Designing a minibinder against ribosomal protein L7ae

The target was 50S ribosomal protein L7ae from a Bacillota bacterium.

Target sequence: MSYLNMLGLAQAAGAVVAGEGAVEAALRKSRVRLLLLASDASSNTTKRFRNLARRFQVPLLVIPASKDELGKCIGKGMRAVVGLTRHEFARLIEQGVQHEERAKTL

Starting binder: MSADFLRERRRARRMFQEMKPFASDSLLLAVMAALKPAIERRPGTATTPRERRRYFLMRFFYLNLRRYFAGR

All structures and binding outcomes here were predicted by computation, and none was measured.

1. M19A+A23P was a far poorer predicted binder than the starting design, which remained the template. In the binder's first helix, M19 had packed against target S2, M6 and L92, whereas alanine held no steady contact. Loop residue P23 met target L92, but binder M15 and E18 lost contacts. Removing methionine's long nonpolar side chain probably loosened this region, although the proline may have contributed.

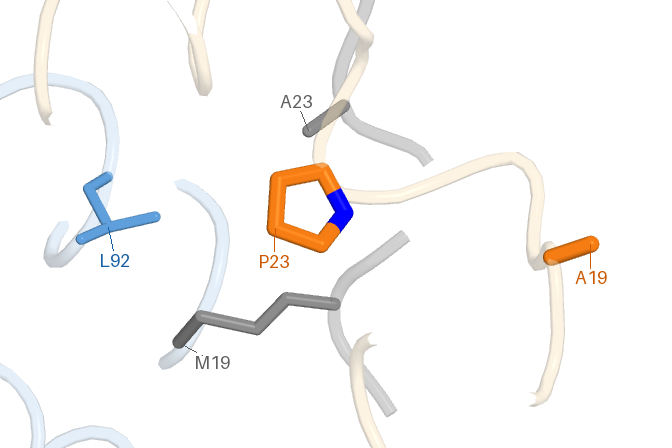
M19A+A23P beside target L92, with the old binder laid onto the new pose, old side chains gray, new ones orange and target residues blue. Throughout, dashed lines are the polar contacts of just the one model drawn; the text goes by what most predictions agree on, which may be fewer bonds.

2. E18K+A23F lowered predicted affinity. Binder E18 had hydrogen-bonded to target S2, while lysine lay against target M1. F23 reached target M6, L92 and Q95, but binder M15, M19 and F22 all gave up contacts, suggesting that the added ring competed with its neighbors.

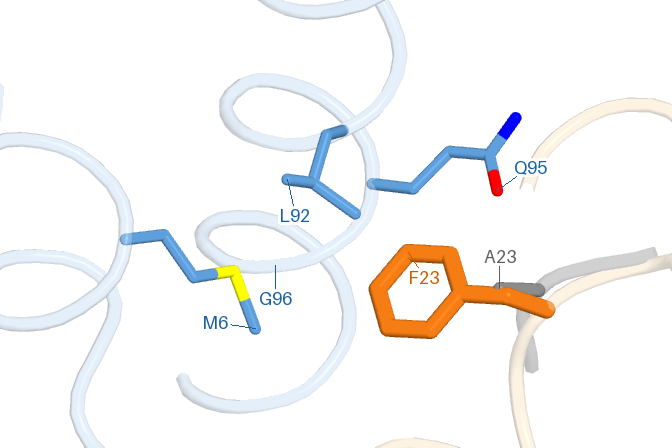
A23F with target M6, L92, Q95 and G96.

3. L57F+F61T was a better predicted binder and became the template. In the third helix, F57 kept leucine's contacts with target N5 and L9, while the smaller T61 retained target L9 and released M6. Binder F22 now reached target M6 and L92, and binder L35 reached target L9, although the hydrogen bond from E18 to target S2 was among the losses. Relocating the aromatic bulk may have let the nonpolar surfaces fit more closely.

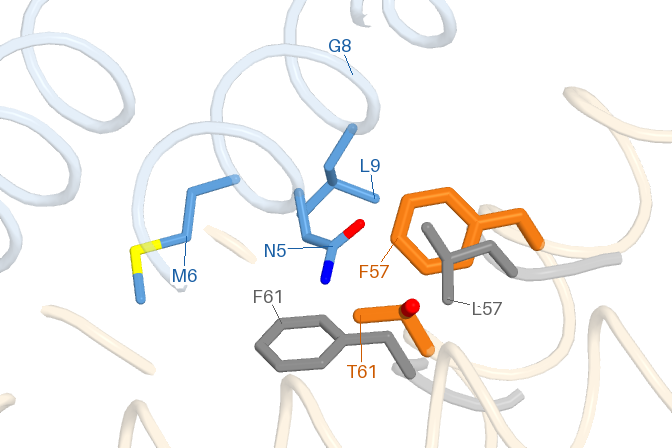
L57F+F61T with target N5, M6, G8 and L9.

4. With R11H+L27I, predicted affinity was lower than the new template's. H11 preserved a hydrogen bond to target N5. In the second helix, I27 kept target R91 and L92 but lost E88, and binder F22 slipped off target L92. Isoleucine branches nearer the backbone than leucine and perhaps fitted less well.

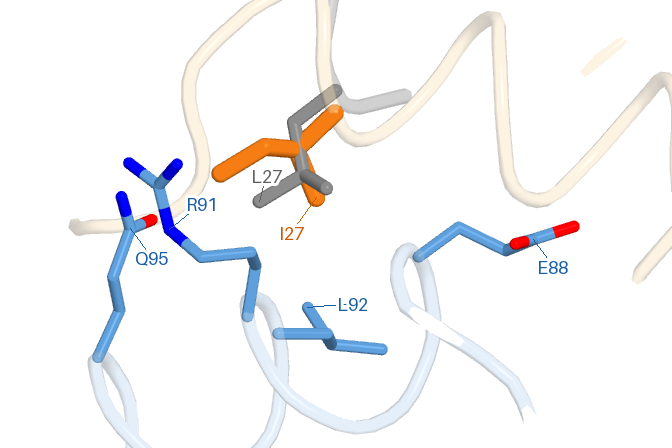
L27I with target E88, R91, L92 and Q95.

5. E18H+M19V gave a far poorer predicted binder. In the template, E18 had rested on target S2, and M19 on target M6 and L92. The mutant could not be placed reliably, leaving its contacts unknown, but valine, like alanine earlier, may have lacked methionine's reach.

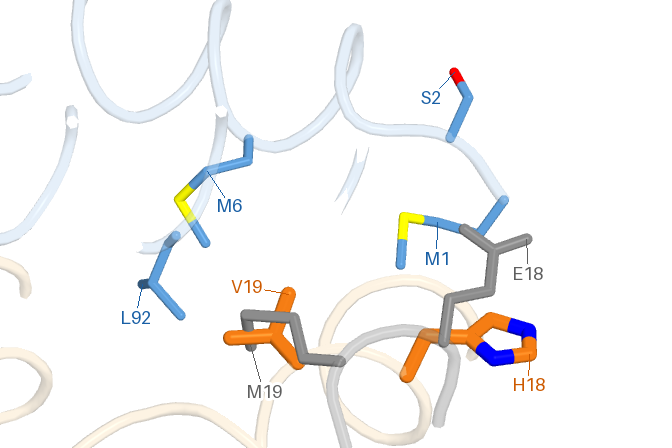
E18H+M19V with target M1, S2, M6 and L92.

6. P21Y+V31R sharply lowered predicted affinity, and no dependable binding arrangement emerged. Binder P21 had only grazed target H99, whereas V31 had sat against target E88, F89 and L92. Forcing a long, charged arginine into that largely nonpolar site was the likelier difficulty.

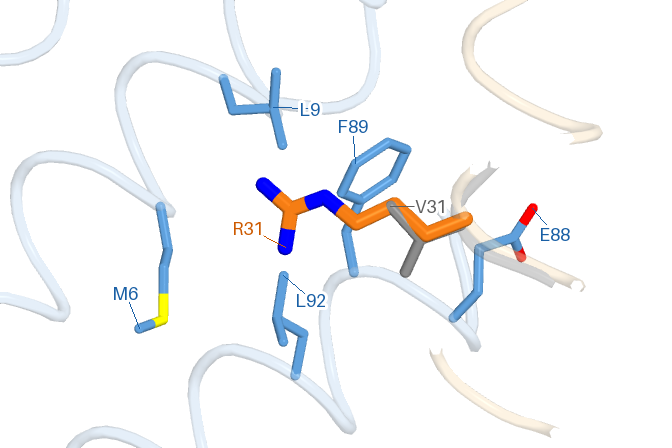
V31R laid onto the template's pose, with target M6, L9, E88, F89 and L92.

7. V31T+F57W was a much poorer predicted binder, with an uncertain position on the target. Threonine introduced a hydroxyl where valine had met target F89 and L92, and tryptophan enlarged the ring that had met target N5 and L9. Either polarity or crowding could have been responsible.

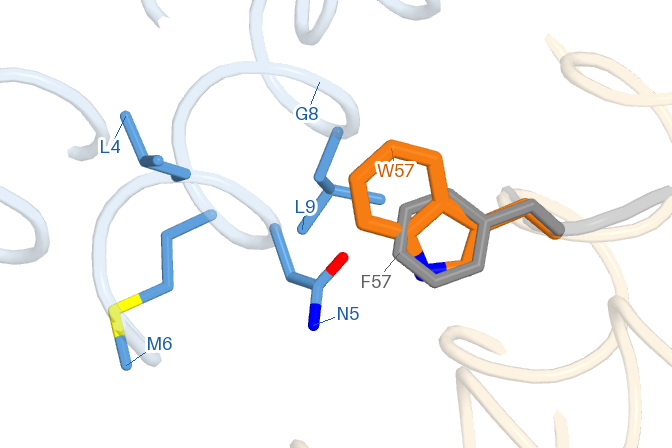
F57W laid onto the template's pose, with target L4, N5, M6, G8 and L9.

8. For A23S+L27A, predicted affinity was far lower. Binder residue 23 stayed at the fringe of the interface. L27 had covered target E88, R91 and L92, but alanine merely brushed R91, and binder F22 lost target L92. Leucine's bulk therefore seemed to support both its own packing and the loop's.

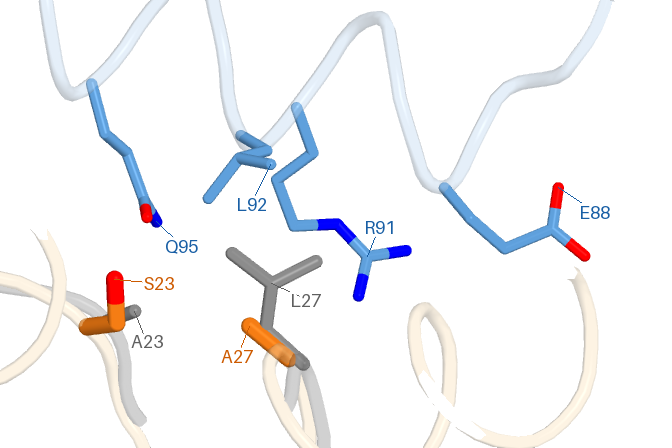
A23S+L27A with target E88, R91, L92 and Q95.

9. M19R+L35A produced a far poorer predicted binder and no trustworthy model of the complex. Binder M19 had contacted target M6 and L92, and binder L35 had contacted target L9 and F89. All these partners are hydrophobic, so both adding charge and trimming a side chain were plausibly costly.

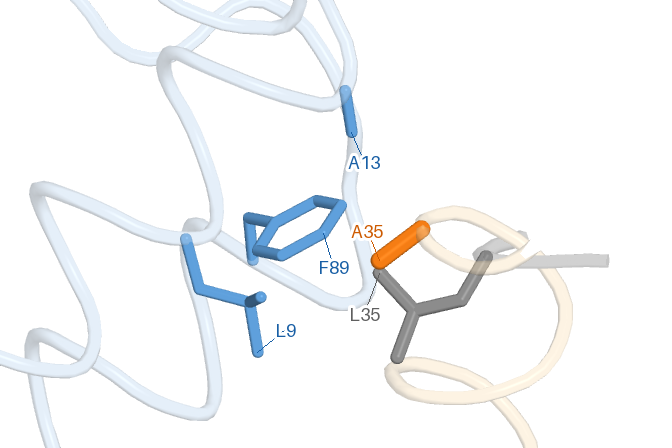
L35A with target L9, A13 and F89.

10. M15S+E18L had lower predicted affinity. Binder M15 had spanned target N5, M6 and L9, while the small, polar serine scarcely reached N5. L18 stayed against target S2, and binder R54 gained a hydrogen bond to the backbone of target I74, apparently too little to offset the lost packing.

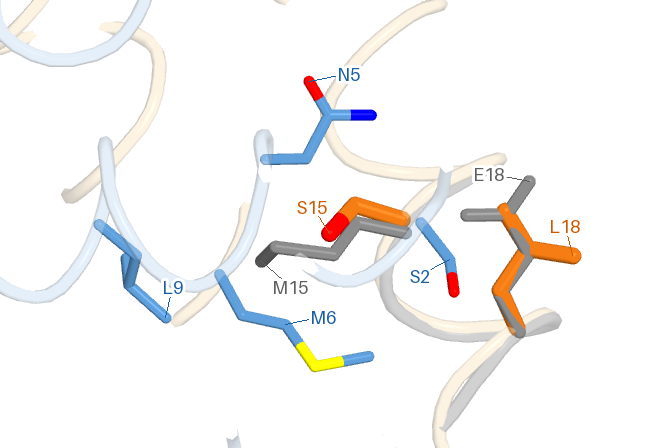
M15S+E18L with target S2, N5, M6 and L9.

11. A30K+F57H was a far poorer predicted binder. K30 only skimmed target H87 and E88, and H57 retained little of phenylalanine's contact with target N5 and L9. Binder V31 and R54 also lost packing. The smaller, more polar ring may have covered target L9 poorly, and lysine's charge may have been unwelcome near target R91.

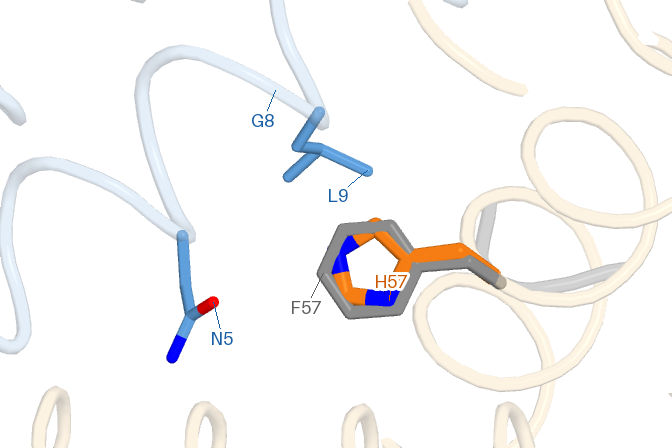
F57H with target N5, G8 and L9.

12. L27D+F57M left predicted affinity far lower. D27 formed a salt bridge with target R91 and kept L92 but lost E88, while M57 kept target N5 but lost L9. Binder R11, F22 and A34 lost interactions too. The new charge pair apparently could not repay these losses.

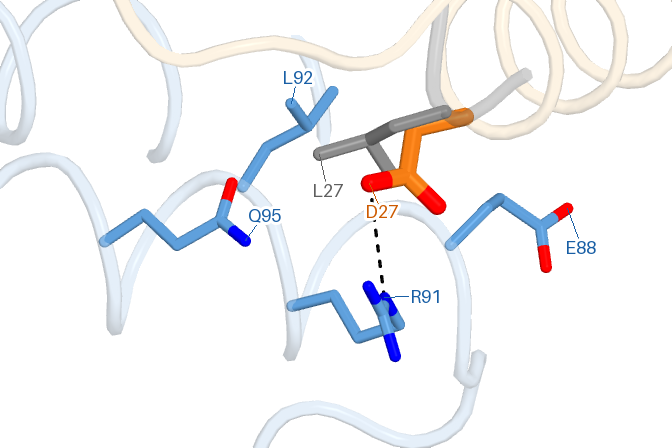
L27D with target E88, R91, L92 and Q95.

13. A34R+F57A made a much poorer predicted binder that could not be positioned with confidence. Binder A34 had fitted against target E88 and F89, where arginine may have lacked room. F57A simultaneously removed the ring that had covered target N5 and L9, so the effects could not be separated.

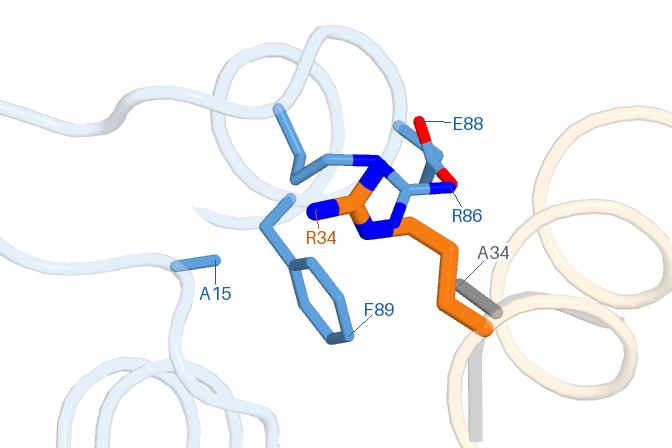
A34R laid onto the template's pose, with target A15, R86, E88 and F89.

14. With A34N+M58H, predicted affinity fell steeply, and the binding geometry was unresolved. Binder A34 had met target E88 and F89, and binder M58 had lain across target L9, A12 and A13. Both replacements were more polar and differently shaped, probably a poor match for these mostly nonpolar surfaces.

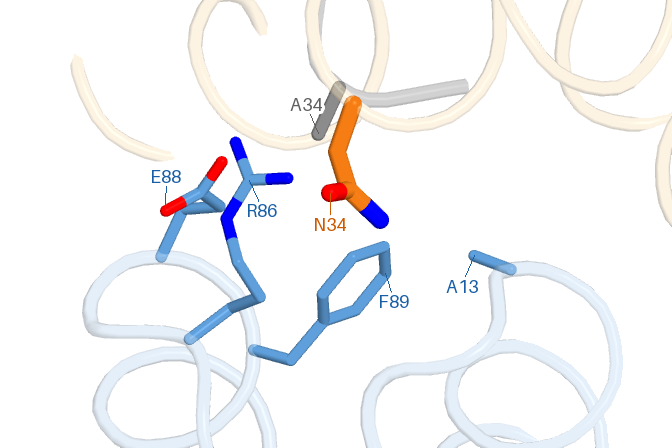
A34N laid onto the template's pose, with target A13, R86, E88 and F89.

15. M15W+F22Y was a far poorer predicted binder. W15 kept target M6 and L9 and exchanged N5 for L92. Binder F22 had nestled among target M6, L92, Q95, G96 and H99, but tyrosine retained only Q95. Its hydroxyl may not have fitted, or the bulky tryptophan may have displaced it.

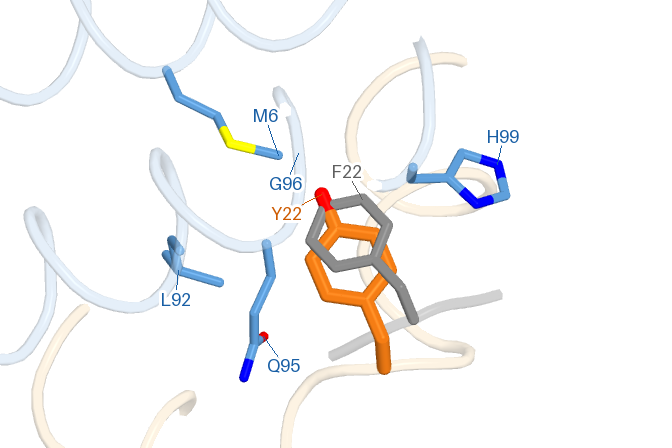
F22Y with target M6, L92, Q95, G96 and H99.

16. V31K+R54A greatly lowered predicted affinity and yielded no reliable placement. Lysine put a charge where valine had met target E88, F89 and L92, echoing V31R. Alanine also removed the long side chain that had leaned on target Q11 and A12, and either change could have mattered.

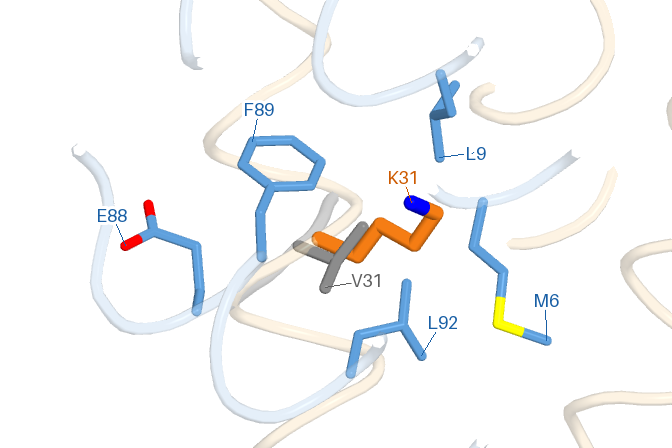
V31K laid onto the template's pose, with target M6, L9, E88, F89 and L92.

17. M15L+A30E raised predicted affinity and became the template. L15 preserved methionine's packing on target N5, M6 and L9. Whereas A30 had hardly met target E88, E30 formed a hydrogen bond to target H87 and a salt bridge with target R91. Binder E18 gained a hydrogen bond to target N5, although V31 and L35 lost some packing. The polar gains plausibly outweighed this, but neither mutation was tested alone.

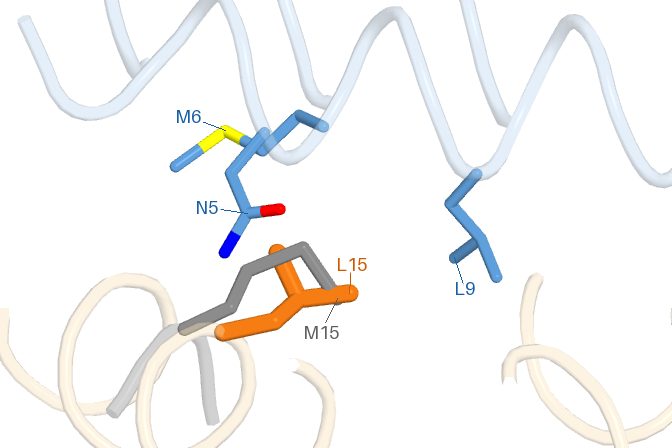
M15L with target N5, M6 and L9.

18. F57Y+M58I was a poorer predicted binder than that template. F57 had by then rested on target G8 and L9, while tyrosine kept L9 and hydrogen-bonded to the backbone of target N5. I58 retained target A12 but lost A13, and binder R11 lost a hydrogen bond to target N5. The mutant seemed to trade hydrogen bonds while sacrificing packing.

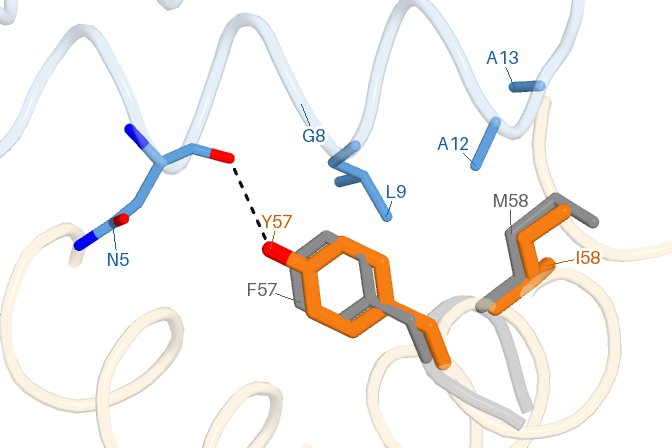
F57Y+M58I with target N5, G8, L9, A12 and A13.

The best predicted binder overall was mutant 17, which carried M15L+A30E+L57F+F61T relative to the start.

Final binder: MSADFLRERRRARRLFQEMKPFASDSLLLEVMAALKPAIERRPGTATTPRERRRYFFMRFTYLNLRRYFAGR

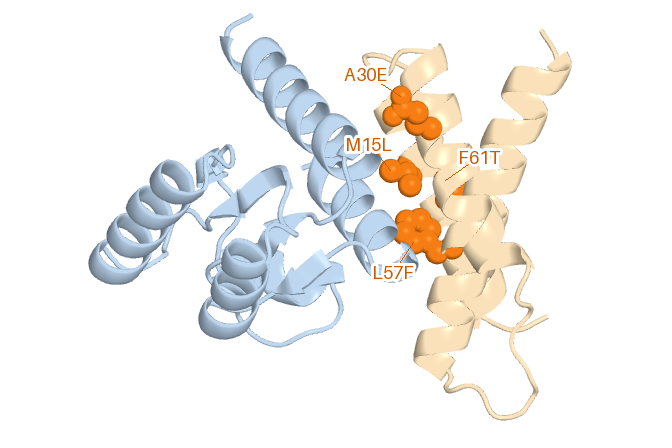
The final complex, with the target pale blue, the binder pale orange and side chains that differ from the start as orange spheres.

The predictions favored well-fitted nonpolar side chains over target M6, L9, A12, A13, F89 and L92. On the binder, that meant leucine or methionine at 15, methionine at 19 and 58, phenylalanine at 22, leucine at 27 and 35, a small alanine at 34, and phenylalanine at 57 paired with threonine at 61. Around this core they favored polar partners: binder R11 and E18 for target N5, and binder E30 for target H87 and R91.

The predictions disfavored shortening the hydrophobic side chains at binder positions 15, 19, 27 and 35, placing polar or charged residues at 31 and 34, and replacing F22 or F57, even with other aromatics. Because mutations came in pairs, these preferences remained inferences. New polar bonds appeared most useful when added at the rim, at a position that had previously contributed little packing.